# Swapping antibody residues against a DUF6883 domain

The target is a DUF6883 domain-containing protein from Cytophagales: MPGRENAIVEDSKIAGYLLNLQHPDGRSKAGFFLRAGFGLGQAEEFRELLLRQAMWHQVSKTEQTKFGTKYIIDGIVETPHHFSFNLRTVWMLGADSEQPKLVTAYPLTP

The starting antibody Fv, numbered sequentially along each chain (HC and LC mark its residues, and unmarked ones are the target's): VH: EVKLLESGPGLVAPSESLSITCTISGFSVTSASISWIRQPPGKGLEWLGVIGLDGKTGFNSLFKSRLSITRDNSKSQVFLEMDSLQTDDTAMYYCAKLDFNGKFDYWGQGTSVTVSS VL: EIVMTQSPKFMSTSIGDRVNITCKATQNVMKFLTWYQQKPGQSPQALIFLASKRNTGVPARFTGSGSGTDFTLTINNVKSEDLADYFCLQSPTRVMTFGSGTKLEIK

Backbone model:
Amino acid sequence: MPGRENAIVEDSKIAGYLLNLQHPDGRSKAGFFLRAGFGLGQAEEFRELLLRQAMWHQVSKTEQTKFGTKYIIDGIVETPHHFSFNLRTVWMLGADSEQPKLVTAYPLTP
Amino acid sequence: EVKLLESGPGLVAPSESLSITCTISGFSVTSASISWIRQPPGKGLEWLGVIGLDGKTGFNSLFKSRLSITRDNSKSQVFLEMDSLQTDDTAMYYCAKLDFNGKFDYWGQGTSVTVSS
Amino acid sequence: EIVMTQSPKFMSTSIGDRVNITCKATQNVMKFLTWYQQKPGQSPQALIFLASKRNTGVPARFTGSGSGTDFTLTINNVKSEDLADYFCLQSPTRVMTFGSGTKLEIK
């Protein structure tokens, strides 16, 4: 992924979406991440996990959009509860940007 | 309880190969990344390489041409192999567990390797 | 490969002093920088991870700061048990690098 070392996970994406049990589109994801050991008190560690997953793994899929390029990265990660799972992260790199931004993340089901 | 234990030959002749085993208990070898690290006498730490929980490896570029890292999941063991040893490869050799925060949270006690004729 | 330049190489200090140890990376490592302490005859132990977070059991007098390329470990109110070698580690990718180390001696 171009610019992966400059990638951004916005605070609103963490507390407002991926770790928000009340978010209409993100609540099932939030439920999983909370059970994995990522509560709001671990928001910074969760951000760094997402960034590290994008640094460690190859791009699995690329999708062109009118807003830029979407990058999908699948990779196995460890959790605070000492189990591992396959995580999908989705990043958007705008046409004139050098910083991919996290769109979403979720576990890949067995 | 998490433990890592290195087992190696102690003494190796110049130009010979080194094989060290890291035996792991208290966690699954497939749920964490394991690195090999060495420390020459009186000197600093040198990172050698890693095997990730998915089995993919990374190596220090200075050693990449003569290193191999493999694992046996059924025996809970990780192996370091290094070819063409010279006297400056004399060091304490460690295996260490990398956690999800990118730190080595558990280290073996190390095994001493001396390269001498 | 990312080079870690650590300074100073040697430092002699007195009990109660404040000590700063620095690491500089040749490339952006974000916050993926860990500080290790190695006491004589022991394996290294993590002090500070993610540039600034104290590991379990580490006294508050150890602090870390920085991100990107410039990082500092600060030891406030140095104690006799702080006699050790100190190392930084960069780890954003599968290829990691230790700093060259700092030997801290107590007068």

All structures and outcomes here are computed rather than measured, so real binding may differ.

## HC S31→N + LC F49→L

Is the antibody predicted to bind better with these swaps? No, worse. HC N31 gains a hydrogen bond to S84, but LC L49 loses the phenylalanine's faint touch on E45, and LC K53 moves its salt bridge from E44 to E45. These small trades don't clearly explain the drop. The starting design remains the template, our best so far.

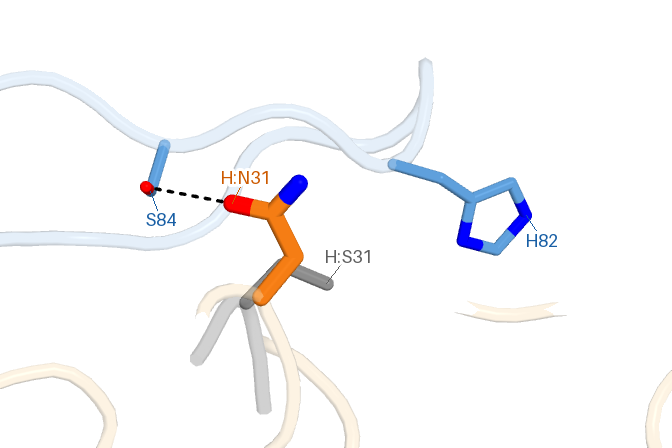
HC S31→N near target H82 and S84, with the old side chain gray, the new one orange and target residues blue. Each close-up shows one of several predicted models, with close polar atoms joined by dashes; the description keeps to bonds found in a majority of the models.

## LC K31→F + LC F32→L + LC R94→F

Does the modelled antibody become less sticky here? Yes, far less, and its pose is uncertain. In the template, LC F32 lies against E48 and R52, while LC R94 rests on W56 and hydrogen-bonds to its backbone. Phenylalanine's side chain cannot make that bond, which may contribute.

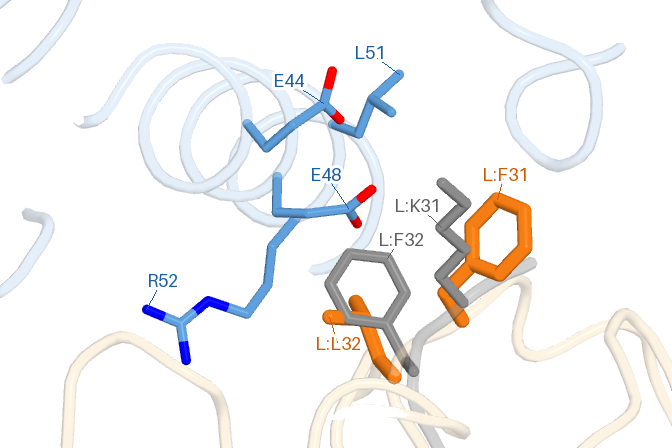
LC F32→L and LC K31→F near target E44, E48, L51 and R52.

## HC G102→Y + LC K31→Y + LC L50→I + LC R94→L

True or false: this set costs predicted binding. True, a great deal, and no reliable pose emerges. LC R94 again gives way to a nonpolar residue, and the leucine against E48 changes shape. Tyrosine may also be too bulky where HC G102 skims R52.

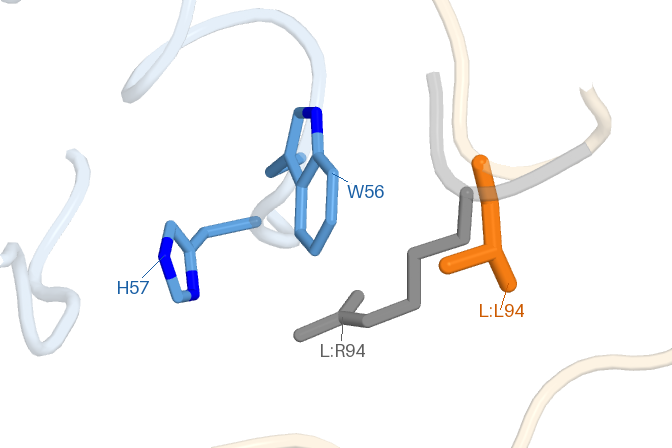
LC R94→L laid onto the template's pose, near target W56 and H57.

## HC D99→S + LC F32→Y + LC P92→R

Is the computed binding tighter, looser or the same? Much looser, with no trustworthy placement. LC F32 gains only a hydroxyl, but LC P92, whose backbone hydrogen-bonds to W56, becomes long and charged, and HC D99 loses its charge near R52. Any of these could be responsible.

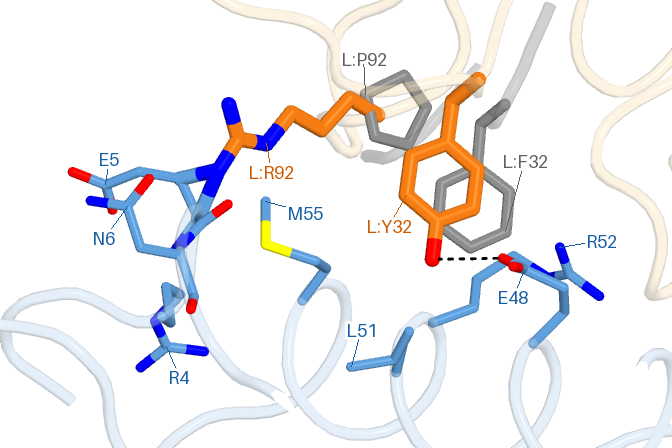
LC P92→R and LC F32→Y near target E5, E48, R52 and M55.

## HC K97→L + HC G102→K + LC F49→Y + LC T93→E

Should we expect this variant to keep, gain or lose binding? It is likely to lose a lot, and its pose is unresolved. Three of these positions only graze the target, but HC K97 forms a salt bridge with E78. Leucine cannot, making that swap a natural suspect.

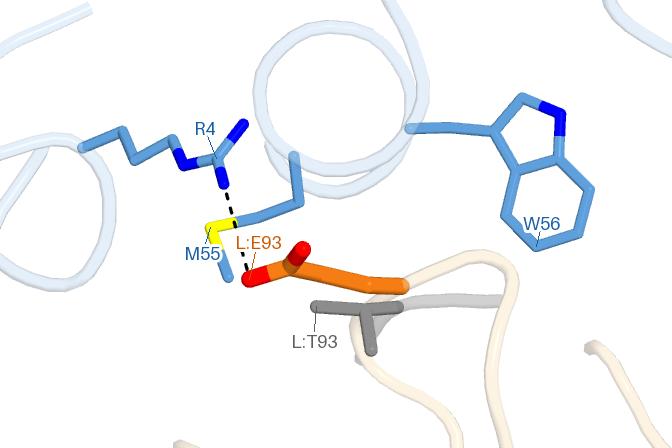
LC T93→E near target R4, M55 and W56.

## HC L53→F + HC L98→W

Do two aromatic rings improve predicted binding? No, it gets far worse, without a dependable pose. HC L53 sits against I76 and HC L98 against W56. Both replacements are still hydrophobic, so size or shape is the likelier problem.

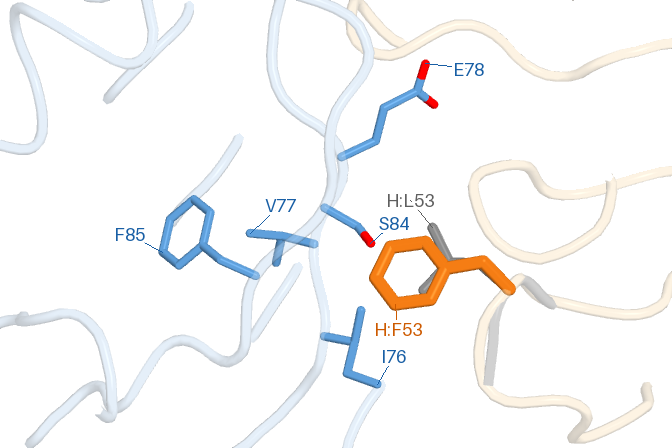
HC L53→F laid onto the template's pose, near target I76, E78 and S84.

## HC S33→G + LC F32→W + LC P92→N

Is this variant expected to be less sticky? Yes, much less, and its position is unclear. Tryptophan may not fit where LC F32 meets E48 and R52, while the other swaps could loosen two loops beside W56.

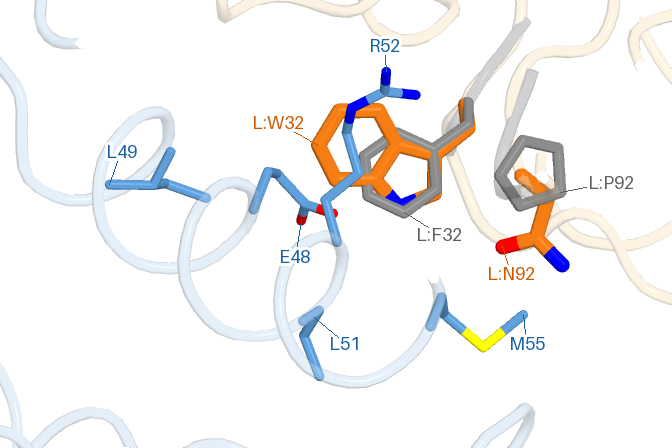
LC F32→W and LC P92→N near target E48, L51, R52 and M55.

## HC F100→K + LC S91→D

True or false: this pair weakens modelled binding. False; it holds about level, though in a different pose. HC F100 lay against F38, E78, T79 and P80, whereas the lysine meets Q42. LC S91's backbone bonded to R52, whereas the aspartate bonds to H82. The tie therefore says little about either swap in the original pose, and the template stays.

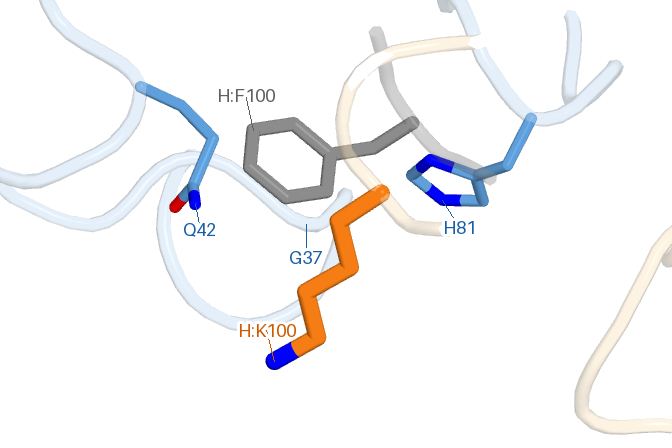
HC F100→K near target G37, Q42 and H81, with the old binder laid onto the new pose.

## HC S33→T + HC L53→G + HC F100→I + LC P92→N

What is the predicted verdict: tighter, looser or the same? Far looser, with no settled pose. Glycine removes the side chain covering I76, and isoleucine offers less surface than HC F100 to the patch around F38 and P80. Lost hydrophobic packing is a plausible cause.

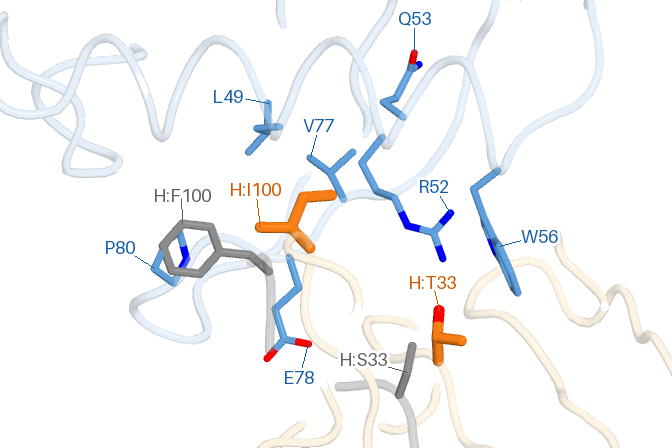
HC F100→I and HC S33→T near target L49, W56, E78 and P80.

## HC N101→I + LC K53→I

Are two isoleucines expected to keep, gain or lose binding? They likely lose much of it, and the pose is unreliable. LC K53 forms a salt bridge with E44, and HC N101 brushes E45. Nonpolar replacements offer these acids neither charge nor side-chain hydrogen bonds.

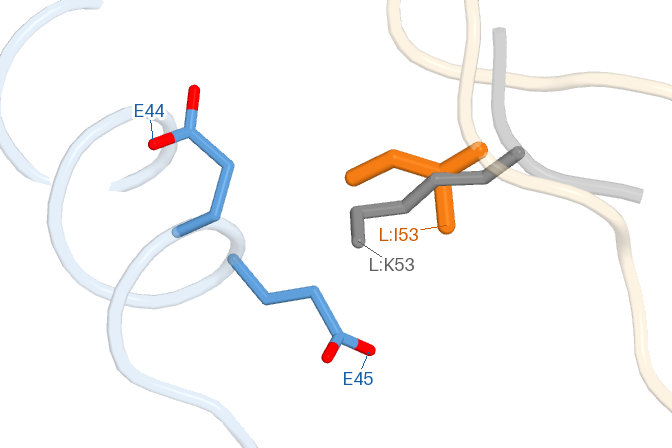
LC K53→I near target E44 and E45.

## HC T30→S + HC N101→W + LC L50→G + LC P92→M

Does the antibody bind better in this prediction? Yes, and the variant becomes the template. HC W101 spreads across E44, E45 and E48, and its backbone hydrogen-bonds to R52. LC G50 gives up the contact with E48, perhaps making room for the ring.

LC M92 keeps the backbone bond to W56 and adds packing against E5 and M55. HC F100 now also reaches E45, E48 and L49, while HC S30 makes no lasting contact. With four swaps at once, none can claim the credit.

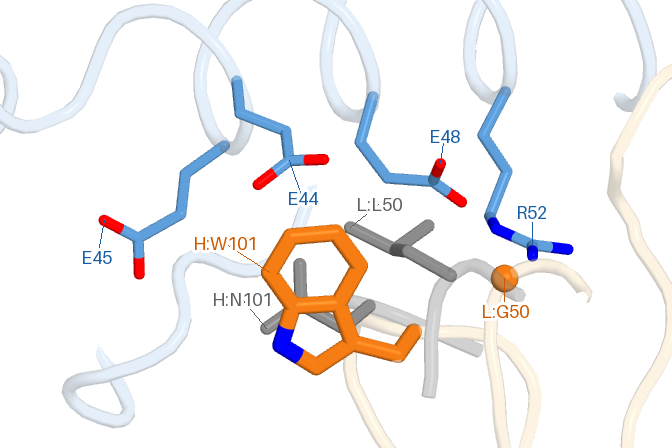
HC N101→W and LC L50→G near target E44, E45, E48 and R52.

## HC L53→Y + LC N28→F + LC T93→L

Does predicted stickiness fall with this trio? Yes, sharply. HC Y53 adds hydrogen bonds to the backbone of I76 and E78, but LC F28 forfeits the asparagine's bonds to E5 and N6. LC F32 also loses L51 and M55, and LC S91 its bond to W56. The light chain's losses seem to outweigh the heavy chain's gains.

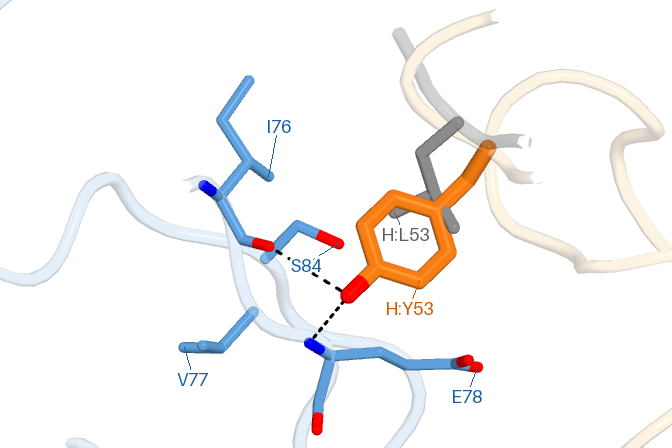
HC L53→Y near target I76, V77, E78 and S84.

## HC S31→D + HC L53→P

True or false: these swaps cost computed binding. False; binding improves, and both join the template. Where serine only skimmed E78, HC D31 lies against F83 and S84 and hydrogen-bonds to the latter's backbone and side chain. HC P53 keeps I76 and E78 and adds S84.

Nearby, HC S33 gains hydrogen bonds to E78 and HC D54 meets I76, although LC R94 loses its bond to W56. The pair may seat these loops more snugly on the target's strands.

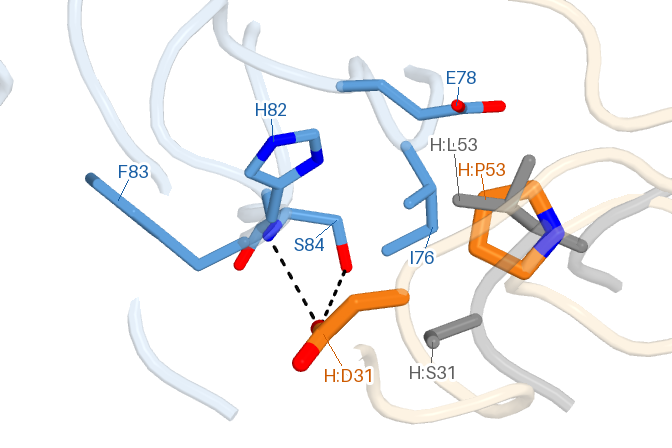
HC L53→P and HC S31→D near target I76, E78, F83 and S84.

## HC G102→D + LC F32→R + LC K53→R + LC S91→G

Tighter, looser or the same in the model? Much looser, despite new salt bridges from HC D102 to R52 and from LC R32 to E48. That arginine sits near the like-charged R52 and gives up the phenylalanine's packing on E48, L51, R52 and M55. LC R53 loses the bridge to E44, and LC G91 the backbone bonds to R52 and W56. The new charge pairs apparently cannot cover those losses.

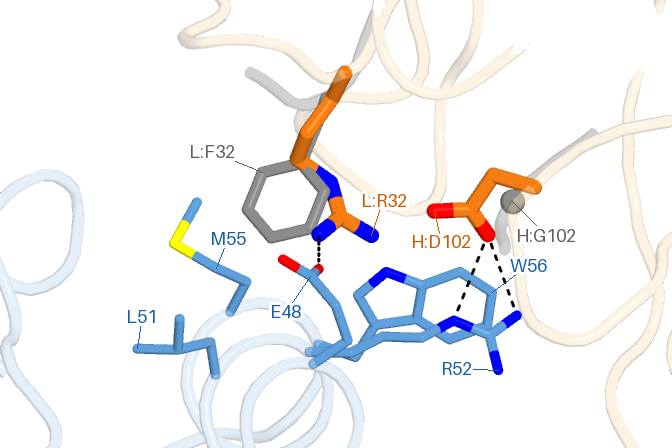
LC F32→R and HC G102→D near target E48, L51, R52 and M55.

## LC G50→L + LC S91→D

Is this pair expected to keep, gain or lose binding? It is likely to lose some. Yet LC L50 gains packing against E45 and E48, and LC D91 turns a backbone bond with R52 into a salt bridge. LC M92 does lose its bond to W56, but the contacts alone hardly explain the result. Crowding is possible, since HC W101 already covers the same two glutamates.

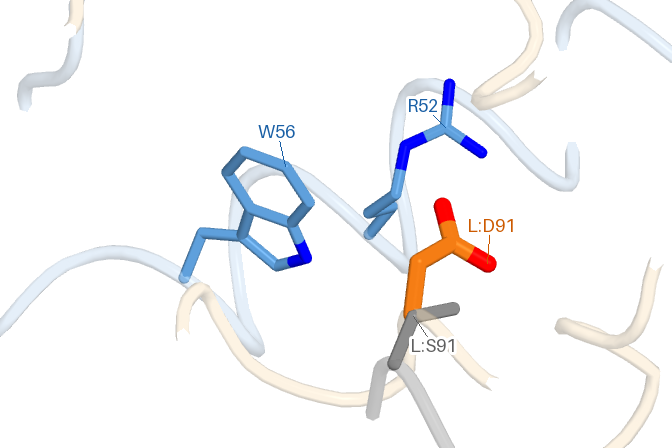
LC S91→D near target R52 and W56.

## HC L98→M + LC S91→P

Is predicted binding better with these two? No, worse. HC M98 still meets W56, but LC P91 loses serine's backbone bonds to R52 and W56, perhaps because proline reshapes the loop. LC R94 regains its bond to W56, while packing thins at E5, E44 and M55.

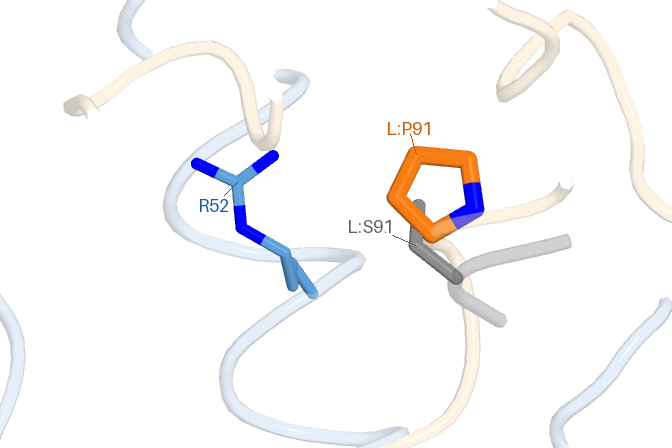
LC S91→P near target R52.

## HC S30→G + LC M92→R

Does the modelled antibody turn less sticky? Yes, far less. LC R92 keeps methionine's contacts with M55 and W56 and adds a bond to E5's backbone, while HC position 30 still only grazes S84. Elsewhere, HC F100 loses E45 and E48, and HC W101 loses E44. The contacts don't account well for so large a drop.

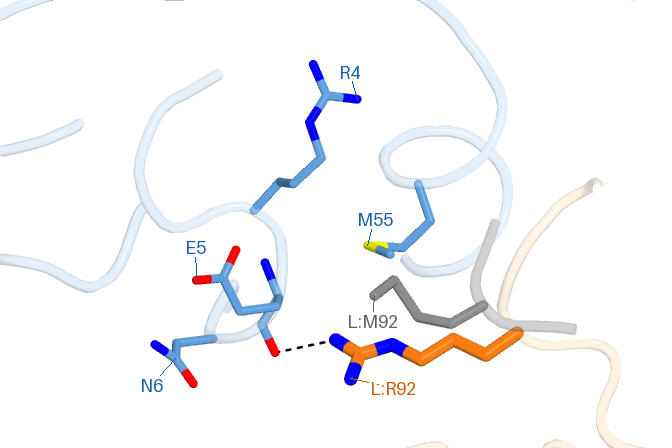
LC M92→R near target R4, E5, N6 and M55.

## HC W101→N + LC G50→L + LC S91→D

True or false: this combination sacrifices predicted binding. False; it gains, and becomes the template. HC N101 releases E44 and E48 but keeps E45 and the backbone bond to R52. LC L50 covers E45 and E48, LC D91 forms a salt bridge with R52, and LC K31 gains one with E44. LC F49 and LC K53 also settle against E45, though HC F100 and HC P53 shed some packing.

The same two light-chain swaps did worse alongside HC W101, so the return to asparagine makes the difference in this setting. The inference is that E45 and E48 have room for the tryptophan or the leucine, but not comfortably both.

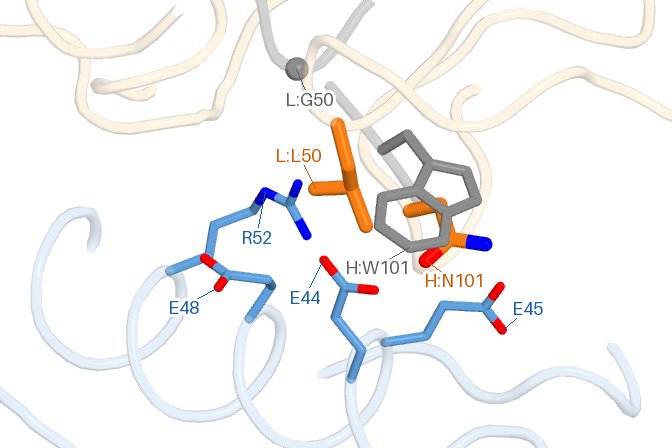
HC W101→N and LC G50→L near target E44, E45, E48 and R52.

## What this target wants

That last template is the best design overall, predicted to bind far better than the start and with a confidently modelled interface. It carries HC T30→S + HC S31→D + HC L53→P + LC S91→D + LC P92→M.

Its sequence is: VH: EVKLLESGPGLVAPSESLSITCTISGFSVSDASISWIRQPPGKGLEWLGVIGPDGKTGFNSLFKSRLSITRDNSKSQVFLEMDSLQTDDTAMYYCAKLDFNGKFDYWGQGTSVTVSS VL: EIVMTQSPKFMSTSIGDRVNITCKATQNVMKFLTWYQQKPGQSPQALIFLASKRNTGVPARFTGSGSGTDFTLTINNVKSEDLADYFCLQDMTRVMTFGSGTKLEIK

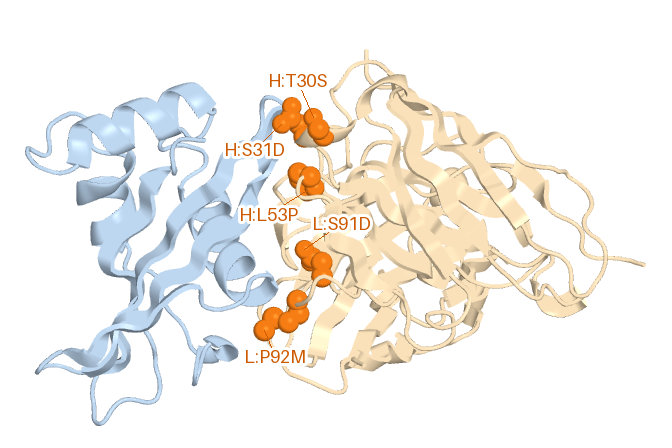
The final complex, with the target pale blue, the binder pale orange and side chains that differ from the start as orange spheres.

Along the target's helix, the predictions favor matched charges around a hydrophobic center. Lysines at LC 31 and LC 53 pair with E44, and an aspartate at LC 91 pairs with R52. Between them, LC L50 covers E45 and E48 beside a small, polar HC N101, and LC F32 lies across E48, L51 and R52. Methionines at LC 30 and LC 92 meet E5 and M55, while HC L98, LC M96 and LC R94 surround W56.

On the strands, the favored designs have a compact HC P53 against I76, an aspartate at HC 31 bonding to S84, and HC K97 and HC S33 holding E78. HC F100 spans the neighboring patch of F38, L49 and P80.

The predictions argue against bulk at both HC 101 and LC 50 together, and against trading established packing or backbone bonds for extra salt bridges. Every step that replaces LC F32, LC K53, LC R94 or HC G102, or puts an aromatic ring at HC 53, fares far worse. Those swaps always come with others, so treat them as cautions rather than rules.